Tuning a small binder against a DjlA domain protein

A histidine on one of the target's helices sits in the middle of this site, ringed by binder side chains and flanked by charged residues. The target is a bacterial co-chaperone DjlA N-terminal domain-containing protein, and the binder is an 83-residue miniprotein with four helices. All structures here, and all verdicts on whether binding rises, falls or holds, are computed rather than measured.

The target's sequence is: MLGNIKRFFEKSITGRKISSGVTSEKVTEEGLKLATAALLIEITRADRHVKEEERDVVIRALRKSFDLTESEVDELIILAEEEVKEATSLFQFTHLIDKGFSYEKKKEVIRHLWQVALSDDETEKHEVHLIRKVAELLHVSHSDFIAGKQEARKLRAQELQDL

The starting binder's sequence is: SRREPMRAAGQEFIERAEEMLRIVDENEELDEEEREDERAEAENYLRVGRILKRDGSISDREIDELGLYRIRYALWEWEREQQ

The predicted pose of the binder on its target:
């Protein structure tokens, strides 16, 4: 079970040519979902376990990015938690995203990382450094890295005002 | 030799640092702690970038994990462009 998911992820990130058959576009998309979820989980402060409040922010970001059902997001998070536990490098996740997303989508990833980091009113310095590293590896400008932070702050402020 | 892409990576570090310093000076929404953190990071990027540009190499003691990832990525892009 787990090995099949890891093989799928490895096919997506190695850049191996999947035959030009019908599954090539879907394989790339699944790899992007997994890499994005893994990055969002790496930002959480916890010991590779997504905290309850951070989980809600991660769920919303993934559903918005990929139009997933609740059960699909829950499964994706489980798989991404497994990948983060076994993965030793940001390079694999950021490389897949850098190659697979447009610049506008990369900016959304950065904003989502900020939303997770800001979810509990205290942002740790290690989270800031991690988001900065990701922005640089994705070739997101420093101006857009800062703008993503400010946008996430505004969204959180709006959410707190809503009851 | 891989010195050429290492010098190019050094130039990228310098350019990133210059952008960071511009943002520190121009962005009114940064608080003072954020400004100090950004300035310190930019100065580290300048230091690393200048060593790479000058020498085409840098010792492991002089570079952090992010610098290693950027160097590896720059070498990978350079090799693709040679094809």
């Amino acid at each position: 079970m787990l090995g099949n998911i890891k093989r799928f992820f490895e096919k997506s990130i190695t850049g191996r040519k999947i035959s030009s058959g019908v599954t090539s576009e879907k394989v790339t998309e699944e790899g992007l979902k997994l890499a994005t979820a893994a990055l969002l989980i790496e930002i959480t402060r916890a010991d590779r376990h997504v905290k309850e409040e951070e989980r809600d922010v991660v769920i919303r970001a993934l559903r918005k990015s990929f139009d997933l059902t609740e059960s699909e997001v829950d499964e994706l998070i489980i798989l991404a938690e497994e990948e983060v536990k076994e993965a030793t490098s940001l390079f694999q996740f950021t490389h897949l995203i850098d190659k697979g997303f447009s610049y506008e989508k990369k900016k959304e990833v950065i904003r989502h990382l900020w939303q997770v980091a800001l979810s509990d009113d205290e942002t740790e310095k290690h989270e800031v450094h991690l988001i900065r590293k990701v922005a640089e590896l994705l070739h997101v400008s420093h101006s857009d890295f800062i703008a993503g932070k400010q946008e996430a702050r505004k969204l959180r402020a709006q959410e707190l005002q809503d009851l | 030799s891989r010195r050429e892409p290492m010098r190019a990576a050094g130039q990228e570090f310098i350019e990133r640092a210059e952008e960071m310093l511009r943002i520190v000076d121009e962005n009114e929404e940064l608080d003072e702690e954020e400004r100090e953190d950004e300035r310190a990071e930019a100065e580290n990027y300048l230091r690393v970038g200048r060593i790479l540009k000058r020498d085409g190499s840098i010792s492991d003691r002089e570079i952090d994990e992010l610098g290693l990832y950027r160097i590896r990525y720059a070498l990978w892009e350079w090799e693709r462009e040679q094809q």

That histidine, His142, meets binder Arg16, Glu19, Met20 and Ile23 from helix 1. Acidic residues on helix 2 pair with target Lys125, Arg132, Lys149 and Arg153, while helix 4 lays aromatic rings against target Leu90, Phe91, His95 and Leu137. Each round makes changes to the baseline, the best binder so far.

Is the binder worse after E19L? Yes, it is predicted to bind worse. Binder Glu19 rests on target His142 and hydrogen-bonds to the backbone there and at Ser143. Leucine cannot make those bonds, which may be why no reliable pose emerges. The baseline stays.

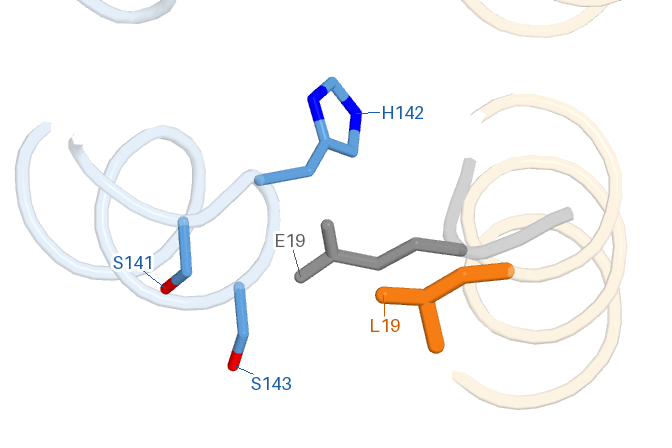
E19L overlaid on the earlier pose, with the old side chain gray, the new one orange, and target Ser141, His142 and Ser143 blue. Each close-up shows one of several predicted models, with close polar atoms joined by dashes; a bond that most other predictions lack is treated as absent in the text.

Suppose E29L and W76E were introduced: what would happen? Predicted binding would weaken, so neither is kept. Binder Glu29, in a loop, only grazes target Gln150 and Arg153, whereas Trp76 lies against target His95. Losing that broad ring is a plausible cost, but the variant cannot be placed with confidence and neither change is tested alone.

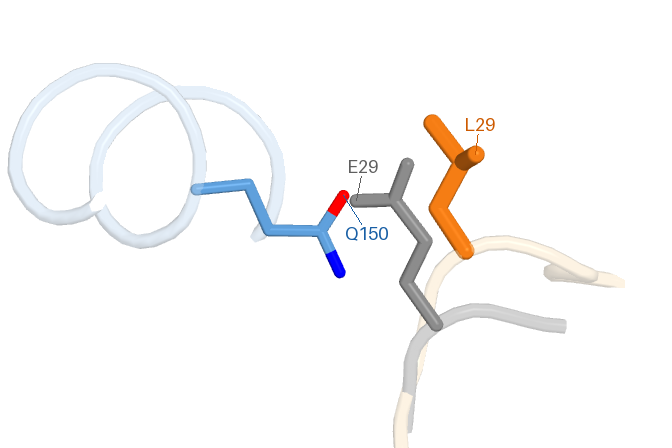
E29L beside target Gln150.

How is binding affected by I23W with Y69R? Negatively, by prediction, and both are dropped. Binder Ile23 fits against target His142 and Ser143, and Tyr69 against the target's nonpolar Leu90, Phe91 and Leu137. Tryptophan might crowd the first spot and arginine brings charge to the second, though the new arrangement is uncertain.

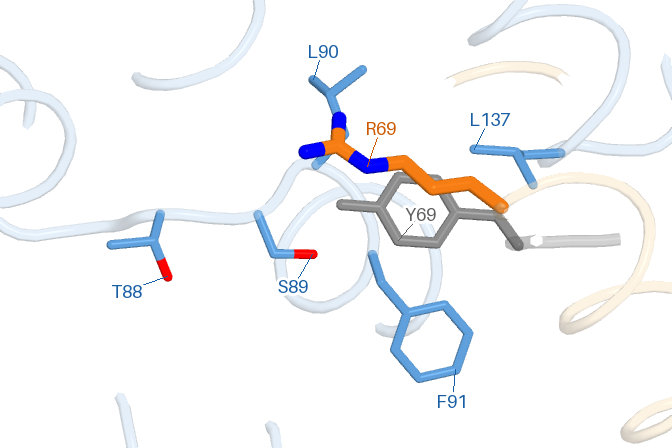
Y69R on the earlier pose, near target Leu90, Phe91 and Leu137.

True or false: E19M with L30S alters binding very little. False; modelled binding deteriorates and the baseline stands. Methionine cannot replace Glu19's hydrogen bonds to the target backbone, and serine offers less nonpolar surface than Leu30 presents to target Ile146. Either could explain the lack of a dependable pose.

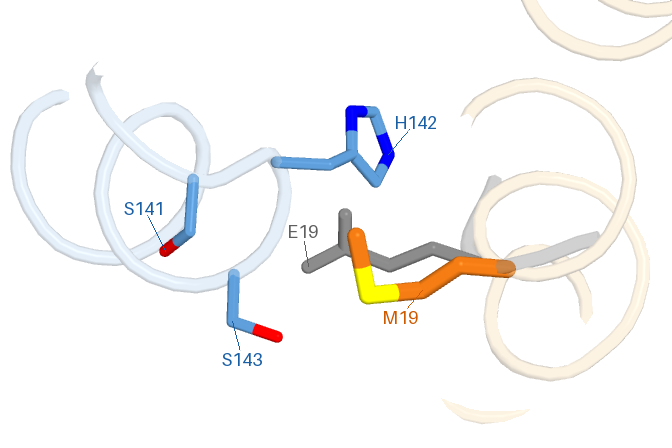
E19M with target Ser141, His142 and Ser143.

Do Y69L and R72E leave the binder worse than the baseline? No, it is predicted to bind better, and both are carried forward. Binder Leu69 keeps touching target Leu90 but gives up the tyrosine's contacts with Phe91 and Leu137. Position 72 has no steady partner before or after, so the contacts do not explain the gain.

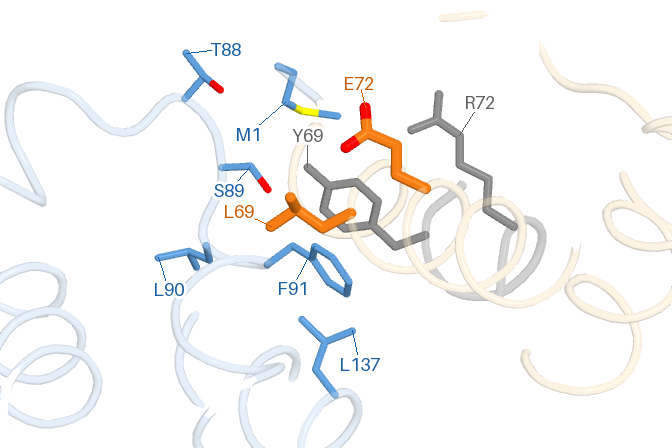
Y69L and R72E with target Leu90, Phe91 and Leu137.

What would happen with E34L and E41K? Binding would be expected to weaken greatly, so the pair is discarded. Binder Glu34 forms salt bridges with target Lys149 and Arg153, as Glu41 does with target Arg132. Removing one negative charge and reversing another probably spoils the match to this positive surface, and no convincing complex results.

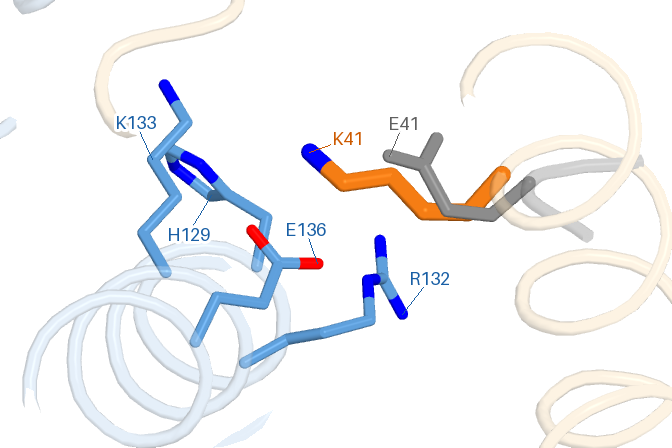
E41K among target His129, Arg132, Lys133 and Glu136.

How does binding respond to F13Y with E19L? Very negatively in the prediction, and the baseline holds. Binder Phe13 has no lasting target contact, while leucine again removes Glu19's bond to the backbone of target His142. The pose is unresolved, and the outcome echoes E19L alone, though the tyrosine may add to the damage.

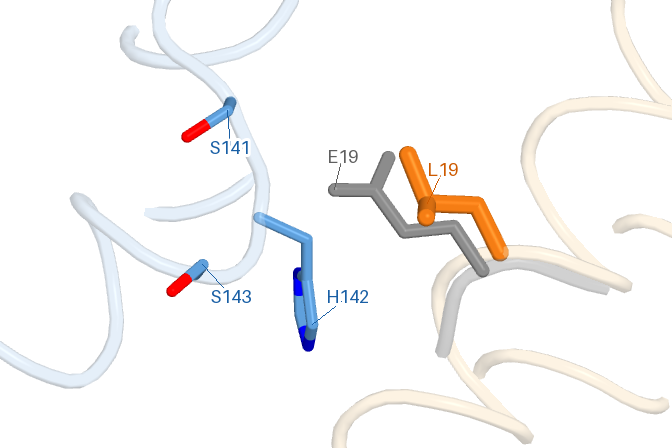
E19L superimposed on the earlier pose, by target Ser141, His142 and Ser143.

True or false: R16E with Y45A makes little difference. False; computed binding declines, and neither stays. Binder Arg16 had a salt bridge to target Glu136 and a hydrogen bond to the Val140 backbone, but Glu16 confronts Glu136 with a like charge. Ala45 loses the tyrosine's hydrogen bonds to target Lys133 and Glu136. Binder Glu19 also lets go of His142, and a new contact between binder Tyr73 and target His139 apparently cannot compensate.

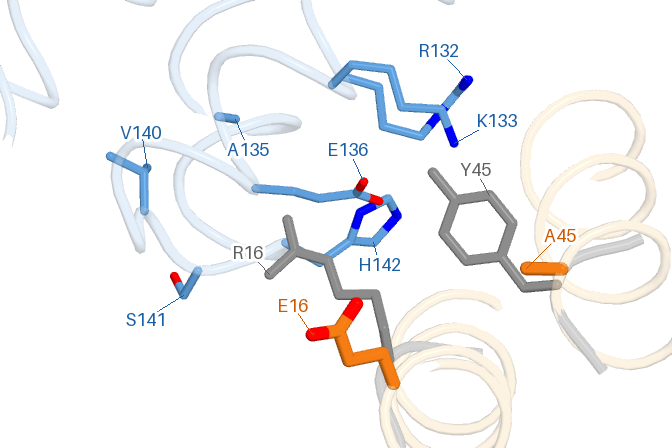
R16E and Y45A with target Lys133, Glu136, Val140 and His142.

Is the binder worse after E38V and W76Y? Yes, far worse by prediction, so both are rejected. Binder Glu38 links two target residues, through a salt bridge to Arg132 and a hydrogen bond to His142, and valine can make neither. Tyrosine also offers a smaller ring where Trp76 covers target Phe91 and His95. With no trustworthy pose, the blame cannot be divided.

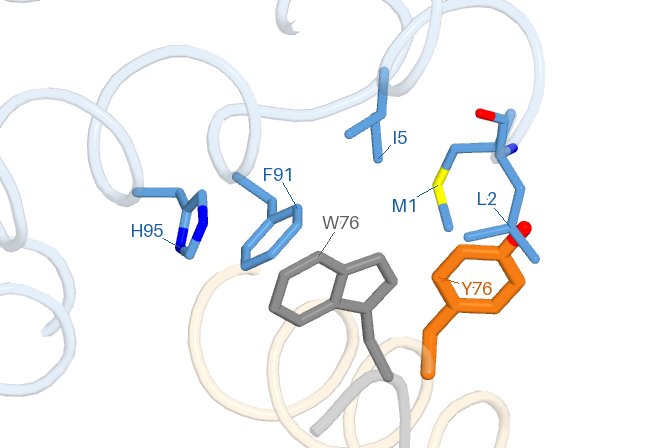
W76Y laid onto the earlier pose, near target Phe91 and His95.

Suppose R80L were introduced: what then? Modelled binding would weaken, so this round leaves the baseline alone. Binder Arg80, late in helix 4, has no steady target partner here, and the variant's placement is unreliable. The contacts offer no explanation.

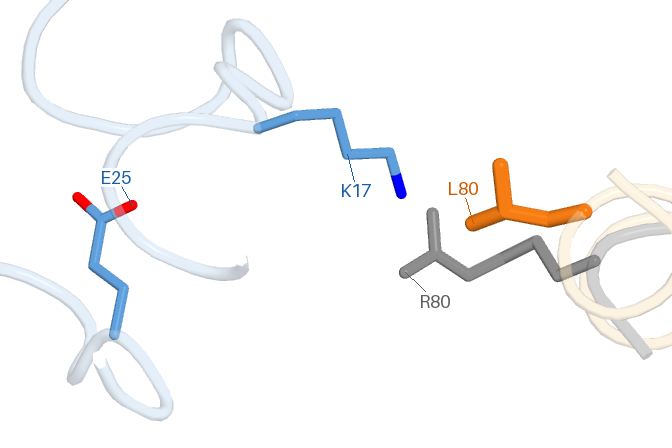
R80L with target Lys17 and Glu25.

How is binding affected by Y45H? Positively, according to the prediction, and His45 joins the baseline. The smaller ring on helix 2 still touches and hydrogen-bonds to target Glu136 while releasing Lys133, and binder Glu19 gains contact with target Ser141. This suggests that Glu136 is the more important partner for position 45.

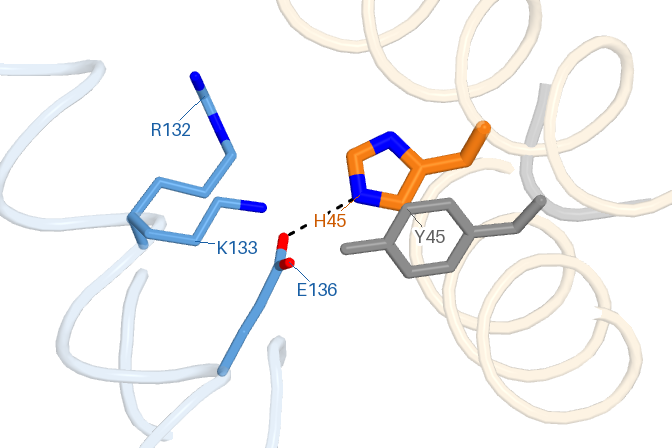
Y45H beside target Arg132, Lys133 and Glu136.

True or false: E38L with W76L hardly matters. False; predicted binding deteriorates sharply, and both are set aside. One leucine removes Glu38's polar links to target Arg132 and His142, and the other replaces a tryptophan spanning target Phe91, Gln92 and His95. No firm pose is found, as in the earlier round that changed these two positions.

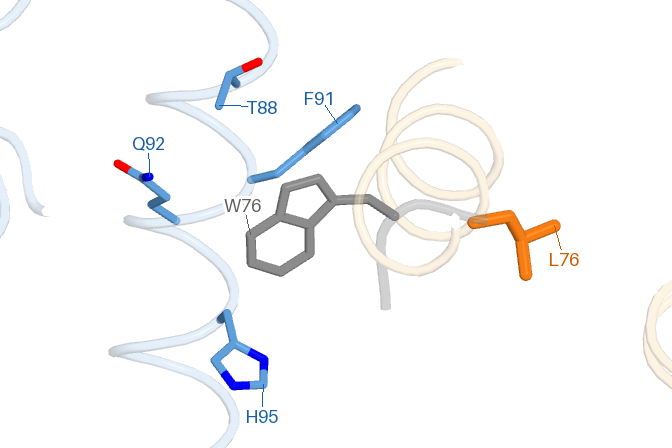
W76L on the earlier pose, with target Phe91, Gln92 and His95.

Does E19H make a worse binder than the baseline? Yes, it is computed to bind far worse and is not kept. Binder His19 still leans on target His142, but loses the contact with Ser141 and the backbone hydrogen bonds at His142 and Ser143. A carboxylate readily accepts bonds from backbone amides, which may be why leucine, methionine and histidine all appear in poorer variants.

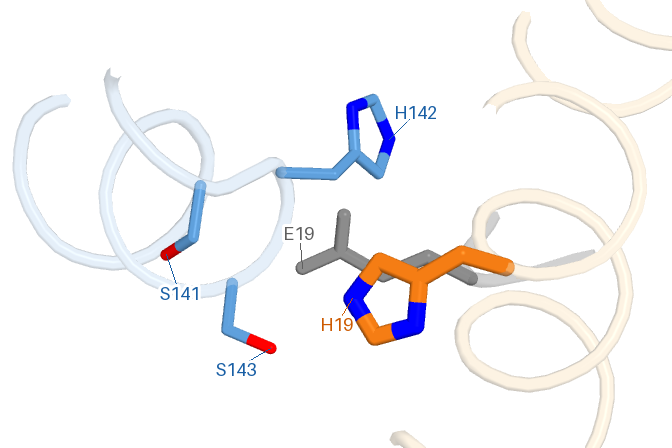
E19H next to target Ser141, His142 and Ser143.

What would H45A and E65D do together? They would greatly weaken predicted binding, so the baseline stays. Alanine cannot reach target Glu136 as His45 does. On helix 3, Glu65 lies near the like-charged target Asp47 but holds Arg48 through packing, a salt bridge and a backbone hydrogen bond, whereas the shorter aspartate holds nothing steadily. Binder Glu19 also loses its bond to target Ser143, so several losses may contribute.

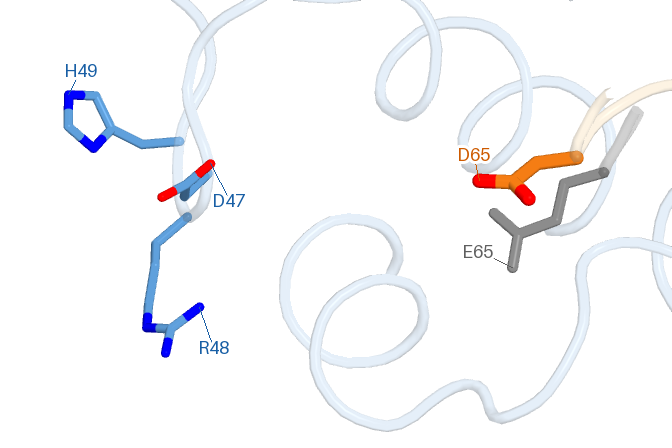
E65D with target Asp47, Arg48 and His49.

How is binding affected by E62M with R80L? Very positively in the model, and both enter the baseline. Binder Leu80 settles against target His95, which the arginine only brushed, while Met62 has no steady target contact. Elsewhere, binder Ile23 reaches target Ile146, and binder Glu33 and Asp64 gain salt bridges to target Lys125 and Arg48, respectively. Binder Glu19 leaves target Ser141, and binder Leu66 leaves target Lys133. Since R80L alone fared worse earlier, the gain may come from Met62, or from Leu80 in a setting that now includes Met62 and His45.

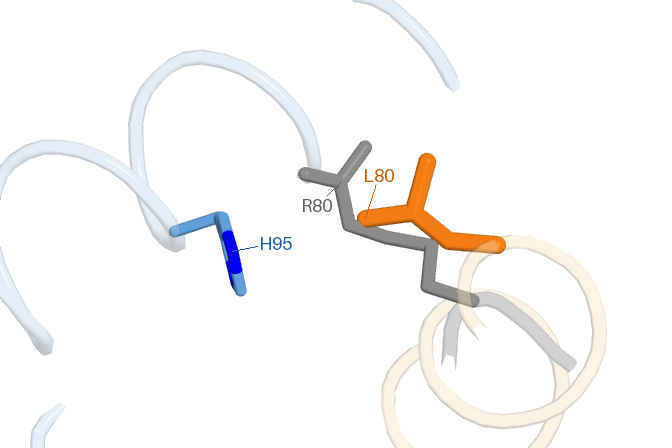
R80L beside target His95.

True or false: E29T with Y73W leaves binding much as it is. False; computed binding falls steeply, and neither is retained. Binder Thr29 gains a hydrogen bond to target Gln150. Trp73 keeps the tyrosine's packing against target Phe91, His95 and Leu137, but loses Thr94 and the hydrogen bond to His95. Binder Arg70 also parts from target Glu136 and His139, and binder Glu33 from target Lys125. The bulkier ring may unsettle helix 4, though it is not tested alone.

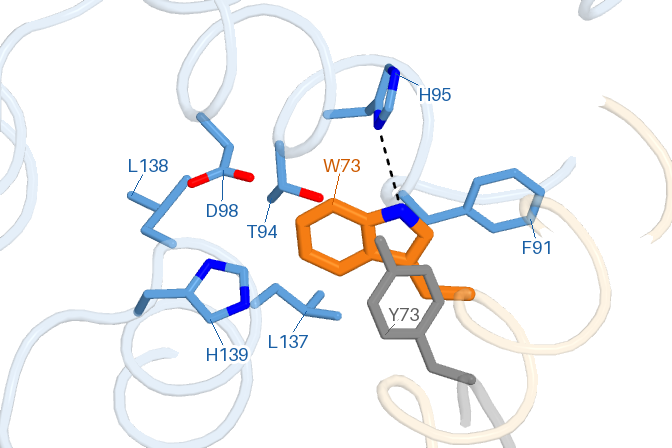
Y73W among target Phe91, Thr94, His95 and Leu137.

Is the binder worse after E72L? No, it is predicted to bind about the same, and the baseline keeps Glu72. By now that glutamate rests against target Phe91, and leucine does likewise, suggesting that this contact needs no charge. The salt bridge from binder Glu33 to target Lys125 disappears at little apparent cost.

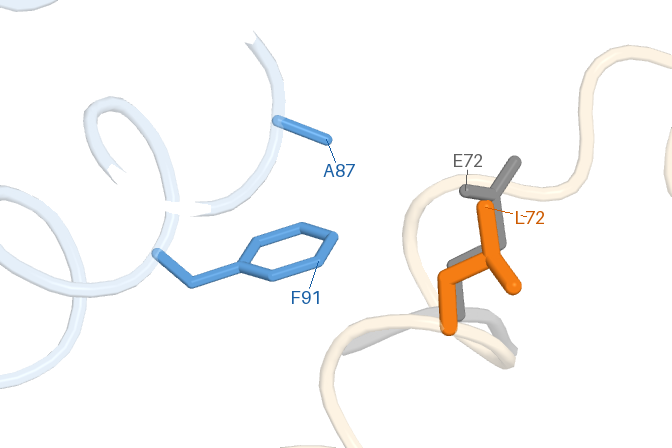
E72L near target Ala87 and Phe91.

Suppose E12H and D37Q were introduced: what would follow? Binding would be expected to weaken greatly, so both are left out. Binder Glu12 only skims target Glu136 and His139, Asp37 has no steady partner in this baseline, and the variant has no credible pose. Both changes remove negative charge, but direct contacts do not account for the drop.

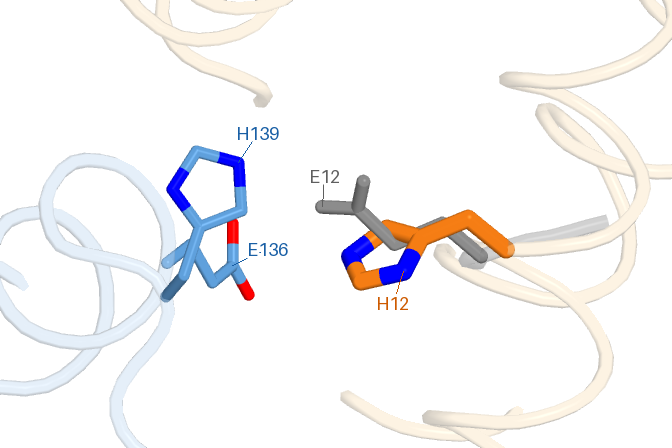
E12H overlaid on the earlier pose, with target Glu136 and His139.

The best design overall carries Y45H, E62M, Y69L, R72E and R80L. It is predicted to bind far better than the start, through a confidently modelled interface.

Its sequence is: SRREPMRAAGQEFIERAEEMLRIVDENEELDEEEREDERAEAENHLRVGRILKRDGSISDRMIDELGLLRIEYALWEWELEQQ

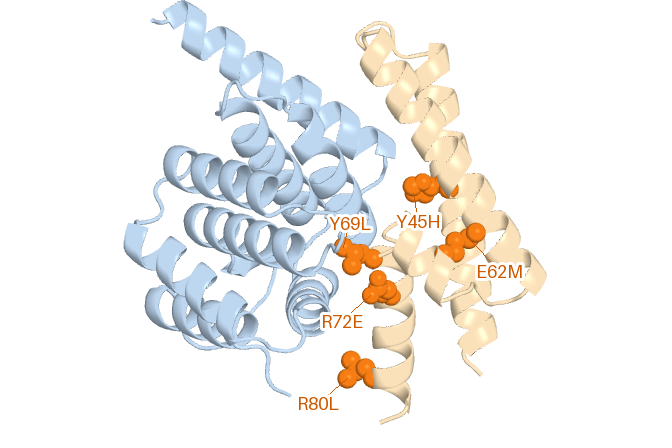
The final complex, with the target pale blue, the binder pale orange and side chains that differ from the start as orange spheres.

What does this target want from a binder? Around target His142, the predictions favor keeping binder Arg16, the nonpolar Met20 and Ile23, and especially glutamate at 19, although its backbone bonds are absent from the final model. On helix 2 they favor acids at 34, 38 and 41, facing target Lys149, Arg153 and Arg132, and a hydrogen-bonding ring at 45 for target Glu136, with histidine ahead of tyrosine. On helix 3, the best design presents Asp64 and Glu65 to the target loop holding Arg48 and His49.

On helix 4, the favored combination sets Tyr73, Trp76 and Leu80 against the target's Phe91 and His95 patch, with leucine at 69 and either glutamate or leucine at 72. The predictions argue against stripping or reversing the acids of helix 2, placing an acid opposite target Glu136, shortening positions 45 and 65, enlarging 73 or shrinking 76. Those warnings rest on paired changes, so they are firmer for the combinations than for any single residue.